Client: How does an antibody grip a site where exposed hydrophobic rings lie among charges of both signs? My target is a stress-response A/B barrel domain-containing protein.

Target: MTLVHIVLFKFRSDVTQEHKQKFVSELKTLKSLPSVKNGRLIVGGPSVTDPIERSKGFEISLLSYHENQDALAEYQASDEHHRVTSTYMFPFKEDLVRFDFEVDPEDEYMCAFPISKTA

Starting Fv: VH: QVQLQQSGPRLVRPSQTLSLTCAISGDSITTGSVYWSWIRQSPSRGLEWLGRTFYDEEWYNDYAVSVKSRITVNPDTSRNQFTLQLNSVTPEDTALYYCARLSPVLGGPAVLVFDYWGQGTLVTVSS VL: QSALTQPASVSGSPGQSITISCTGTSSDGERYDFLNWYQQHPDKAPKVLLYEVKPYDSGVSSRFSGSKSGNTASLTISGLQAEDQADYHCSSIGTKEYLVFGGGTKLTVL

This is the structural model for those sequences.
């Protein structure tokens, strides 16, 4: 079973690019949490949407895979998640959009994770 | 201008609950981007962060590991204040207690500082 | 077991320079971000002096400066004056303990 967790981040206008780069690097450390399915956590940005106005000012995105809603809850409750969000996100954000969905069983094969490279 | 005014009893018996209040003026307790915090100070441990409450569409709390089982920080939006409750106190909880606001530095590097502090309340825990 | 170690006391004469260190005693890869400095005069609440290595605002004398390397931050006070006599606290954010303070340093101006 797979749950997809999606977050879009919009920052206040006085937040520097250095901060945003630090936030991205800290978010990427969360892929090591056992609640992240197969280490699948992707952070993207800046938006390459054309025209850029369709991104509505959101400039960083996170996409992560979890086994189910309980795993997502464990991810969100972890000390490491709290450190990253409370330090680099909450005080500096203007807005967030969250969208979490359970993958339909017939689509589960499309969430298949690569087998570790075995040569 | 932001001011934090503390109140509460200064003597608490062992095993009872320590309860302090921090009233906010010049800012709203629901202000986004800030944390409303409790810190204590003793000669043996120096400054010790205890916990915080903050508002982001709903209320959240973070607590220090050392007190997590005994602490509650509660906001009161109608009075624009927040409280500390520390249960099952011992003489080791004797300290000078501060409330403080943790906020981002505006226009600079993205870091957090305790920019406003209450006046402090010395709480003694003894028989 | 403070996660941030400061000397318990330092002293200097008027006009001298002094430096107060703040070192993270990391265990197993603990990280320390946002190393800040607070000044506390007797019977007063702490007040922010430096954030990272920069003065908090224009009210902070240019005699106060900071530096940082790895897990160590330093506060330097040049041209020491009597009103600099105070306690100095560093603070940082760690993984398991969101906010940590050093043990504090008492500065005596002789």
């Amino acid at each position: 079973m797979t749950l997809v967790h999606i977050v879009l981040f919009k920052f206040r206008s006085d937040v520097t690019q250095e901060h945003k780069q630090k936030f991205v690097s800290e978010l990427k450390t969360l892929k090591s949490l056992p609640s992240v399915k197969n280490g699948r956590l992707i952070v993207g940005g800046p938006s390459v949407t054309d025209p850029i106005e369709r991104s509505k000012g959101f400039e960083i995105s996170l996409l992560s895979y979890h086994e189910n809603q309980d795993a997502l809850a464990e991810y969100q409750a972890s000390d490491e998640h709290h450190r990253v969000t409370s330090t680099y996100m909450f005080p500096f954000k203007e807005d967030l959009v969250r969208f979490d969905f359970e993958v339909d069983p017939e689509d589960e094969y499309m969430c298949a994770f690569p087998i570790s490279k075995t040569a | 201008q932001v001011q934090l005014q503390q109140s509460g009893p200064r003597l608490v018996r062992p095993s009872q609950t320590l309860s302090l209040t921090c009233a906010i003026s010049g800012d709203s307790i629901t202000t986004g981007s800030v944390y409303w915090s409790w810190i204590r100070q003793s000669p043996s441990r120096g400054l010790e962060w205890l916990g915080r409450t903050f508002y982001d569409e709903e209320w959240y709390n973070d607590y220090a590991v050392s007190v997590k089982s005994r602490i509650t920080v509660n906001p009161d939006t109608s009075r624009n204040q927040f409280t500390l409750q520390l249960n099952s106190v011992t003489p080791e909880d004797t300290a000078l207690y501060y409330c403080a606001r943790l906020s981002p530095v505006l226009g600079g590097p993205a870091v957090l500082v305790f920019d406003y502090w209450g006046q402090g309340t010395l709480v003694t825990v003894s028989s | 077991q403070s996660a941030l170690t400061q000397p318990a006391s330092v002293s200097g004469s008027p006009g001298q320079s002094i430096t107060i260190s703040c070192t993270g005693t990391s265990s197993d890869g603990e990280r320390y971000d946002f190393l800040n400095w607070y000044q506390q005069h007797p019977d007063k609440a702490p007040k922010v002096l430096l954030y990272e290595v920069k003065p908090y605002d224009s009210g902070v004398s240019s005699r106060f400066s900071g530096s940082k390397s790895g897990n160590t931050a330093s506060l330097t006070i040049s041209g020491l004056q009597a009103e600099d006599q105070a306690d100095y606290h560093c603070s940082s954010i760690g993984t398991k303990e969101y906010l940590v303070f050093g043990g504090g340093t008492k500065l005596t101006v002789l």

Consultant: It has to cover the rings while accommodating the charges. Every structure and binding effect here is computed, not measured. HC and LC mark the antibody's heavy and light chains, each numbered sequentially; residues without a chain label are the target's.

Initially, the HC loops surround F90, P91 and F92 in a target loop, while the LC meets helical residues including K22, E26, R83 and Y88. Each design modifies the best so far, the parent sequence.

Client: What comes of HC D to V at position 56, LC G to W at position 94 and LC T to E at position 95?

Consultant: Predicted binding is much weaker. HC D56 lies against F90 and pairs with K93, a salt bridge valine cannot make, and both LC positions sit by R83. The variant has no reliable modelled placement, so its contacts are unknown.

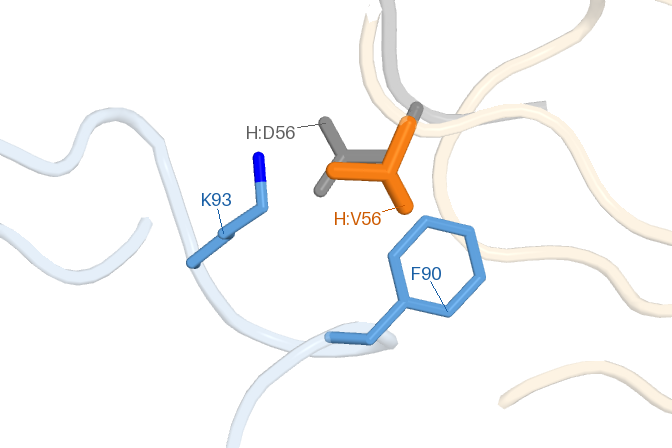
HC D to V at position 56, overlaid on the parent's pose near F90 and K93, with the old side chain gray, the new orange and target residues blue. In every panel, a dashed line is a polar contact in that particular model; some don't hold up in repeat predictions, and the text doesn't count them.

Client: And HC L to Y at position 106 with LC Y to P at position 98?

Consultant: That pair weakens predicted binding. HC Y106 settles against R12, D14 and F92 and hydrogen-bonds to P91's backbone, where leucine only grazes R12 and D14. However, LC P98 gives up tyrosine's contact with H82, and proline may distort its loop.

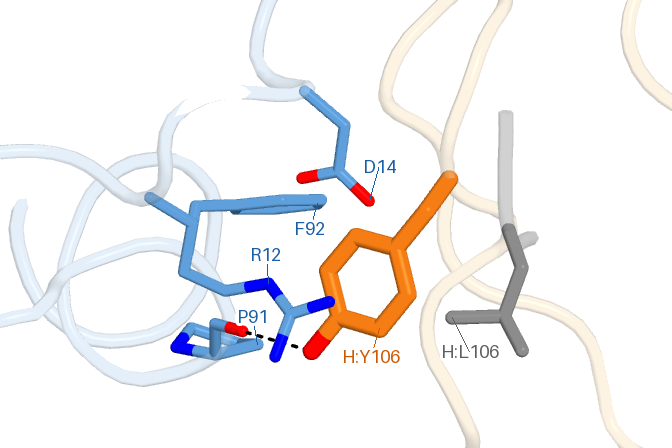
HC L to Y at position 106, with R12, D14, P91 and F92.

Client: What about HC Y to R at position 35 and LC T to S at position 95?

Consultant: Binding is predicted to be far weaker, and no dependable pose emerges. In the parent sequence, HC Y35 covers S86, F90 and P91, and LC T95 touches R83. Burying a charge against those rings is plausibly costly.

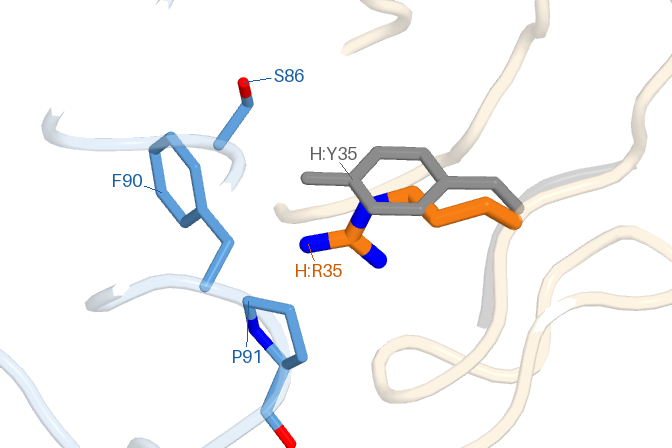
HC Y to R at position 35, near S86, F90 and P91.

Client: HC F to W at position 54, plus LC Y to H at position 98?

Consultant: Predicted binding is essentially unchanged, so the starting sequence remains the parent. Either ring at HC position 54 rests on F90, while LC H98 loses steady contact with H82.

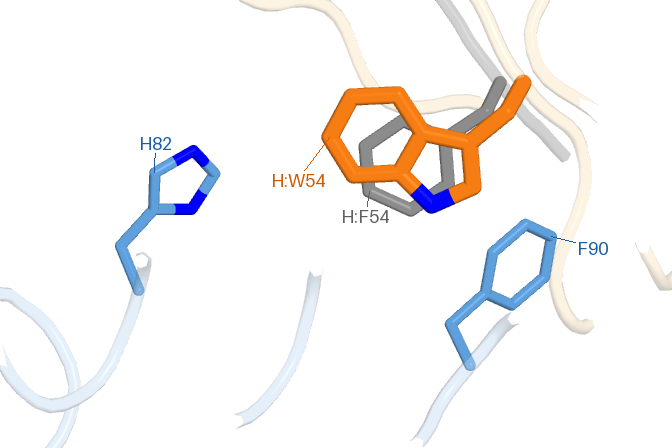
HC F to W at position 54, beside H82 and F90.

Client: How about HC Y to F at position 35 with HC L to Y at position 106?

Consultant: Predicted binding is stronger, and this becomes the parent sequence. HC F35 loses the hydrogen bond to S86's backbone but still covers S86, F90 and P91, suggesting the hydroxyl is dispensable. HC Y106 contacts R12 and D14 more fully than leucine, and HC E57 gains a salt bridge to R98. Neither substitution can take sole credit.

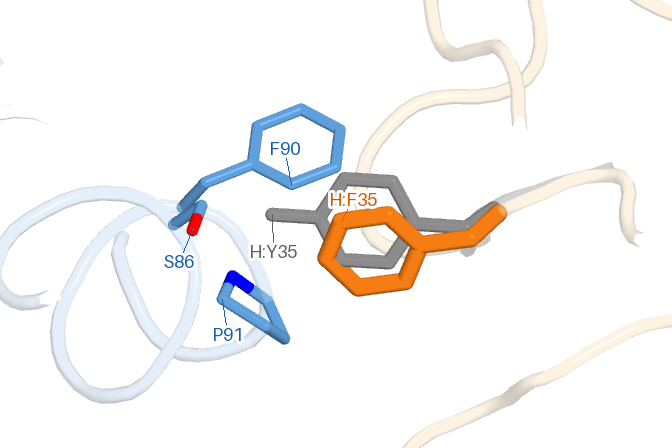
HC Y to F at position 35, with S86, F90 and P91.

Client: Take HC G to I at position 107, HC L to I at position 112 and LC D to T at position 33.

Consultant: The prediction is weaker binding. HC I112 keeps leucine's contacts with P91 and F92, but HC I107 loses glycine's backbone hydrogen bond to D14. Neutral LC T33 still bonds to Y88 while forfeiting the salt bridge to K22.

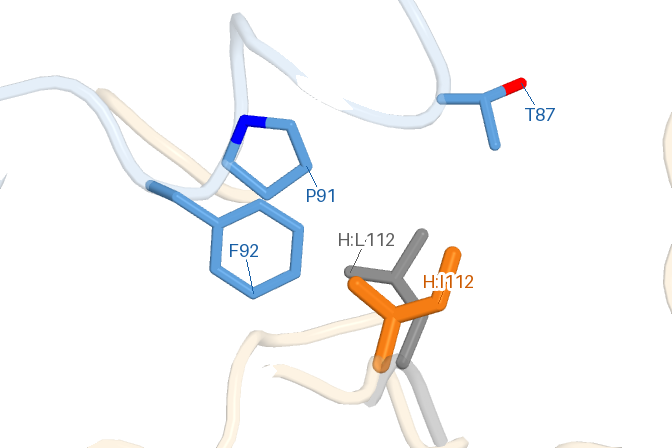
HC L to I at position 112, near T87, P91 and F92.

Client: What does HC V to T at position 111 do?

Consultant: It strengthens predicted binding and joins the parent sequence. Both side chains merely brush F92, but HC G107 now bonds to D14 backbone to backbone. Threonine, shaped like valine but polar, may act indirectly by adjusting this loop, CDR-H3.

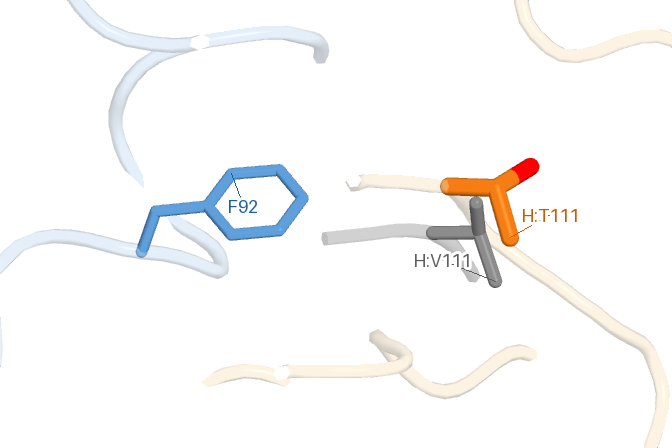
HC V to T at position 111, beside F92.

Client: And HC Y to R at position 60, LC T to F at position 95 and LC Y to G at position 98?

Consultant: Modelled binding is much weaker. HC Y60 and LC Y98 both lean on H82, and neither replacement holds a target contact. LC F95 rests against R83 without threonine's backbone hydrogen bond. Stripping both rings from this helix may contribute.

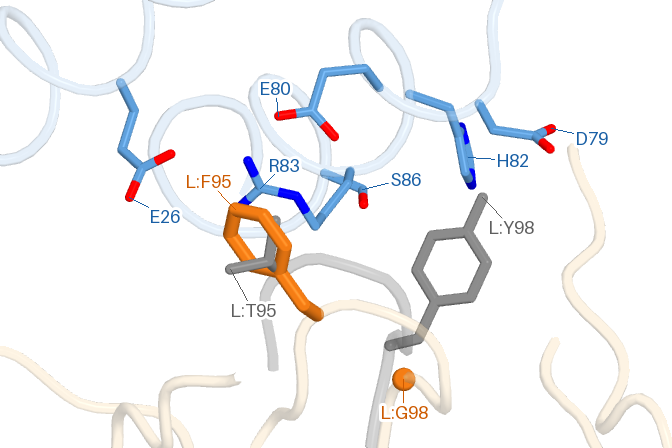
LC T to F at position 95 and Y to G at position 98, around H82 and R83.

Client: What follows from HC G to N at position 107, LC G to W at position 94 and LC Y to Q at position 98?

Consultant: Weaker predicted binding. None of the new residues engages the target steadily. HC G107's bond to D14 disappears, along with LC Y98's packing against H82 and R83 and LC T95's bond to R83.

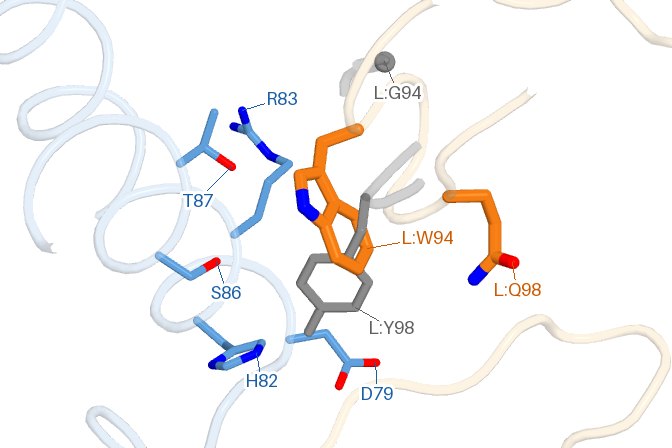
LC Y to Q at position 98 and G to W at position 94, near H82, R83 and T87.

Client: Consider HC Y to W at position 106, HC G to A at position 107 and LC D to Q at position 33.

Consultant: Together they make predicted binding weaker. HC W106 retains only packing against R12, dropping tyrosine's hydrogen bonds to R12 and P91, and HC A107 lets go of D14. LC Q33 touches K22 and Y88 but lacks aspartate's charge.

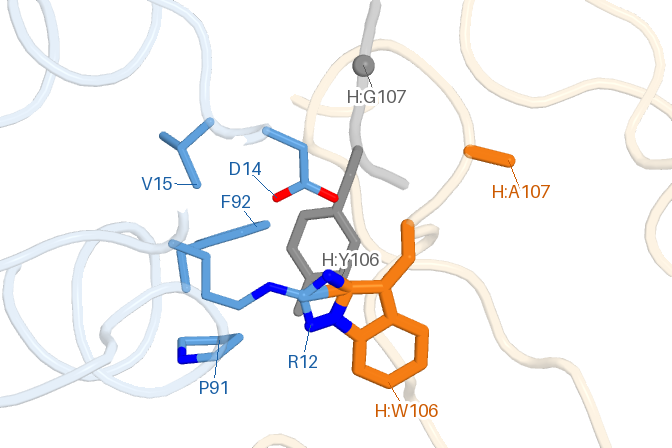
HC Y to W at position 106 and G to A at position 107, with R12, D14 and P91.

Client: HC Y to F at position 106 with LC D to A at position 33?

Consultant: Binding is expected to be weaker. HC F106 lies against R12, D14, V15 and F92 but has no hydroxyl for hydrogen bonding. LC A33 touches Y88 without bonding to it and cannot pair with K22.

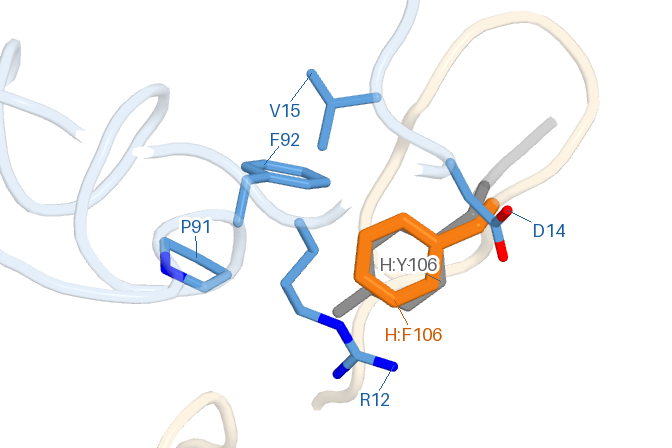
HC Y to F at position 106, among R12, D14, V15 and F92.

Client: What about HC S to V at position 33 and LC D to E at position 33?

Consultant: Here predicted binding is weaker. HC V33 contacts P91 as serine does. LC E33 preserves the K22 salt bridge but loses the Y88 hydrogen bond, so length may matter alongside charge.

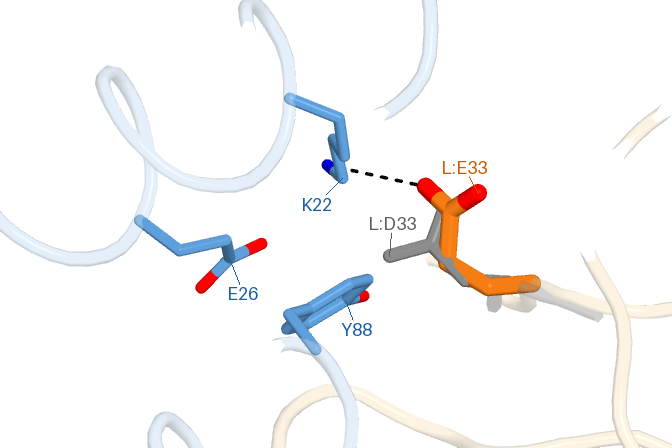
LC D to E at position 33, with K22, E26 and Y88.

Client: Within the HC, how do S to V at position 33, Y to F at position 106 and T to V at position 111 fare?

Consultant: Computed binding comes out weaker. HC V33 adds contact with F90 while HC F35 loses it, and HC F106 packs only against R12. HC V111 still just grazes F92, but it undoes a favorable substitution, and HC G107's bond to D14's backbone goes.

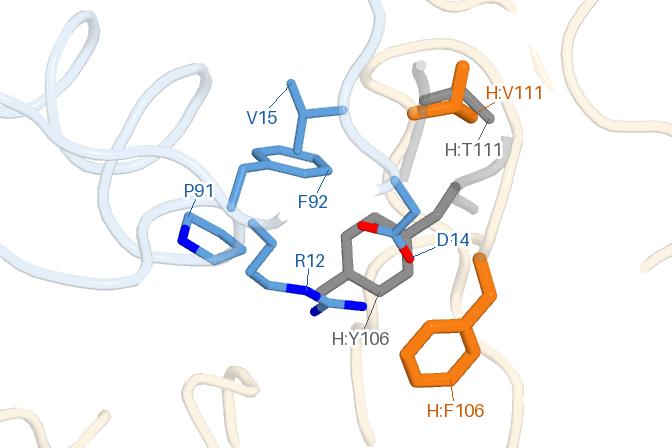
HC Y to F at position 106 and T to V at position 111, near R12, D14 and F92.

Client: And just HC S to V at position 33 with HC Y to F at position 106?

Consultant: Predicted binding is weaker even with HC T111 retained. HC F106 keeps tyrosine's packing without its hydrogen bonds. Again HC V33 reaches F90, HC F35 leaves it, and the bond to D14's backbone is lost.

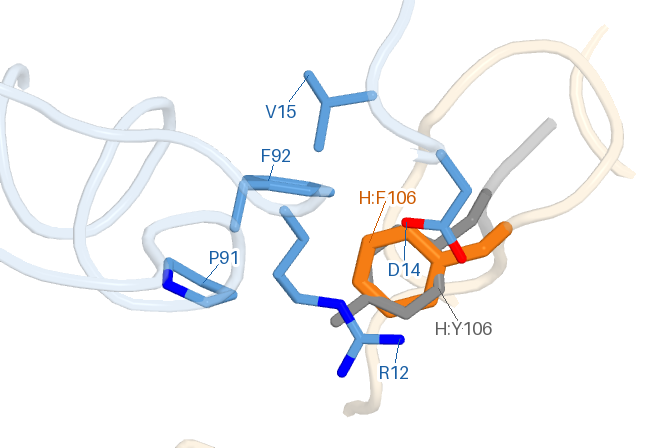
HC Y to F at position 106, beside R12, D14, V15 and F92.

Client: What happens with HC P to W at position 104?

Consultant: This alone makes predicted binding far weaker. Proline fits against P91 and F92, whereas tryptophan keeps F92 but abandons P91 for R12 and D14, and HC Y106 stops packing against R12. Extra bulk and lost rigidity probably rearrange the loop.

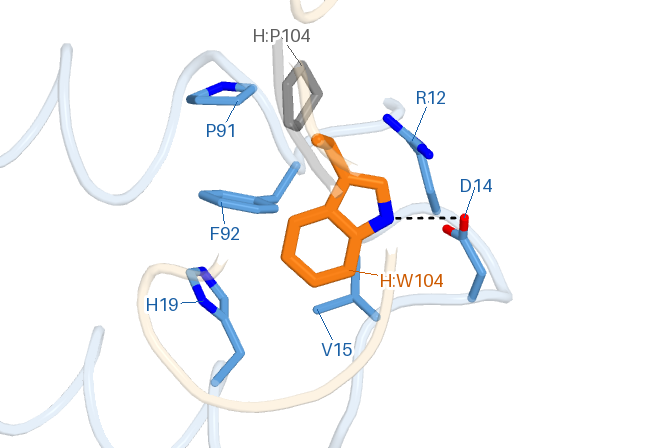
HC P to W at position 104, with R12, D14, P91 and F92.

Client: How about HC Y to W at position 60, HC Y to A at position 106 and HC A to S at position 110?

Consultant: Predicted binding is stronger, and all three are kept. HC S110 preserves alanine's contacts with H19 and F92 and adds a hydrogen bond to T16's backbone, while HC W60 stays on H82. HC A106 surrenders tyrosine's contacts and only skims D14, and HC G107 bonds to D14, though no longer backbone to backbone. The new hydroxyl or larger ring may compensate, but the contacts don't fully explain the gain.

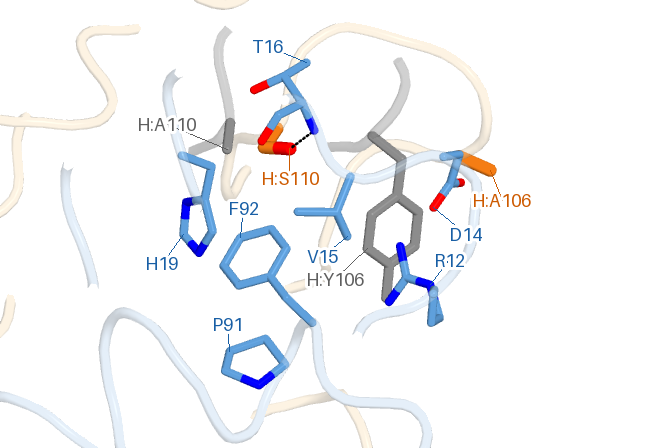
HC A to S at position 110 and Y to A at position 106, near D14, T16, H19 and F92.

Client: Which design is best overall?

Consultant: That one, with a confidently modelled interface and much stronger predicted binding than the start. It carries HC F35, W60, A106, S110 and T111: VH: QVQLQQSGPRLVRPSQTLSLTCAISGDSITTGSVFWSWIRQSPSRGLEWLGRTFYDEEWWNDYAVSVKSRITVNPDTSRNQFTLQLNSVTPEDTALYYCARLSPVAGGPSTLVFDYWGQGTLVTVSS VL: QSALTQPASVSGSPGQSITISCTGTSSDGERYDFLNWYQQHPDKAPKVLLYEVKPYDSGVSSRFSGSKSGNTASLTISGLQAEDQADYHCSSIGTKEYLVFGGGTKLTVL

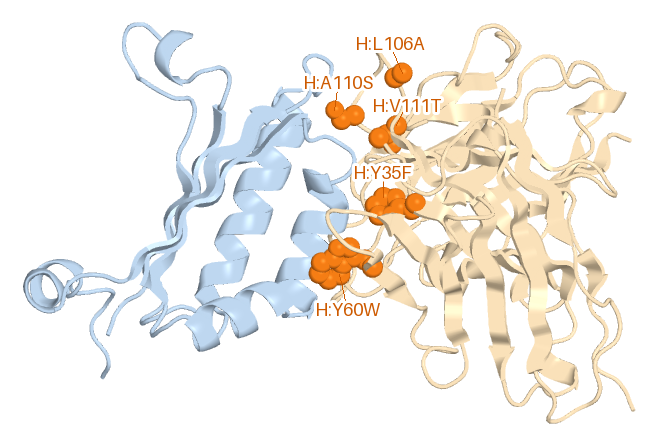
The final complex, with the target pale blue, the antibody pale orange and side chains changed from the start as orange spheres.

Client: So what does this target want?

Consultant: The predictions favor hydrophobic cover for F90, P91 and F92: aromatic rings at HC positions 35 and 54, compact HC P104 and aliphatic HC L112. Around that patch, acidic HC D56, HC E57 and LC D33 meet K93, R98 and K22, basic LC R31 meets E26, and aromatic HC W60 and LC Y98 flank H82.

In CDR-H3, they favor small polar HC S110 and T111, though only threonine's benefit is isolated, and a large ring at HC position 106 is optional. They argue most clearly against tryptophan at HC position 104. On evidence from combined substitutions only, they also discourage arginine at HC position 35 and replacing HC S33, HC G107 or LC D33.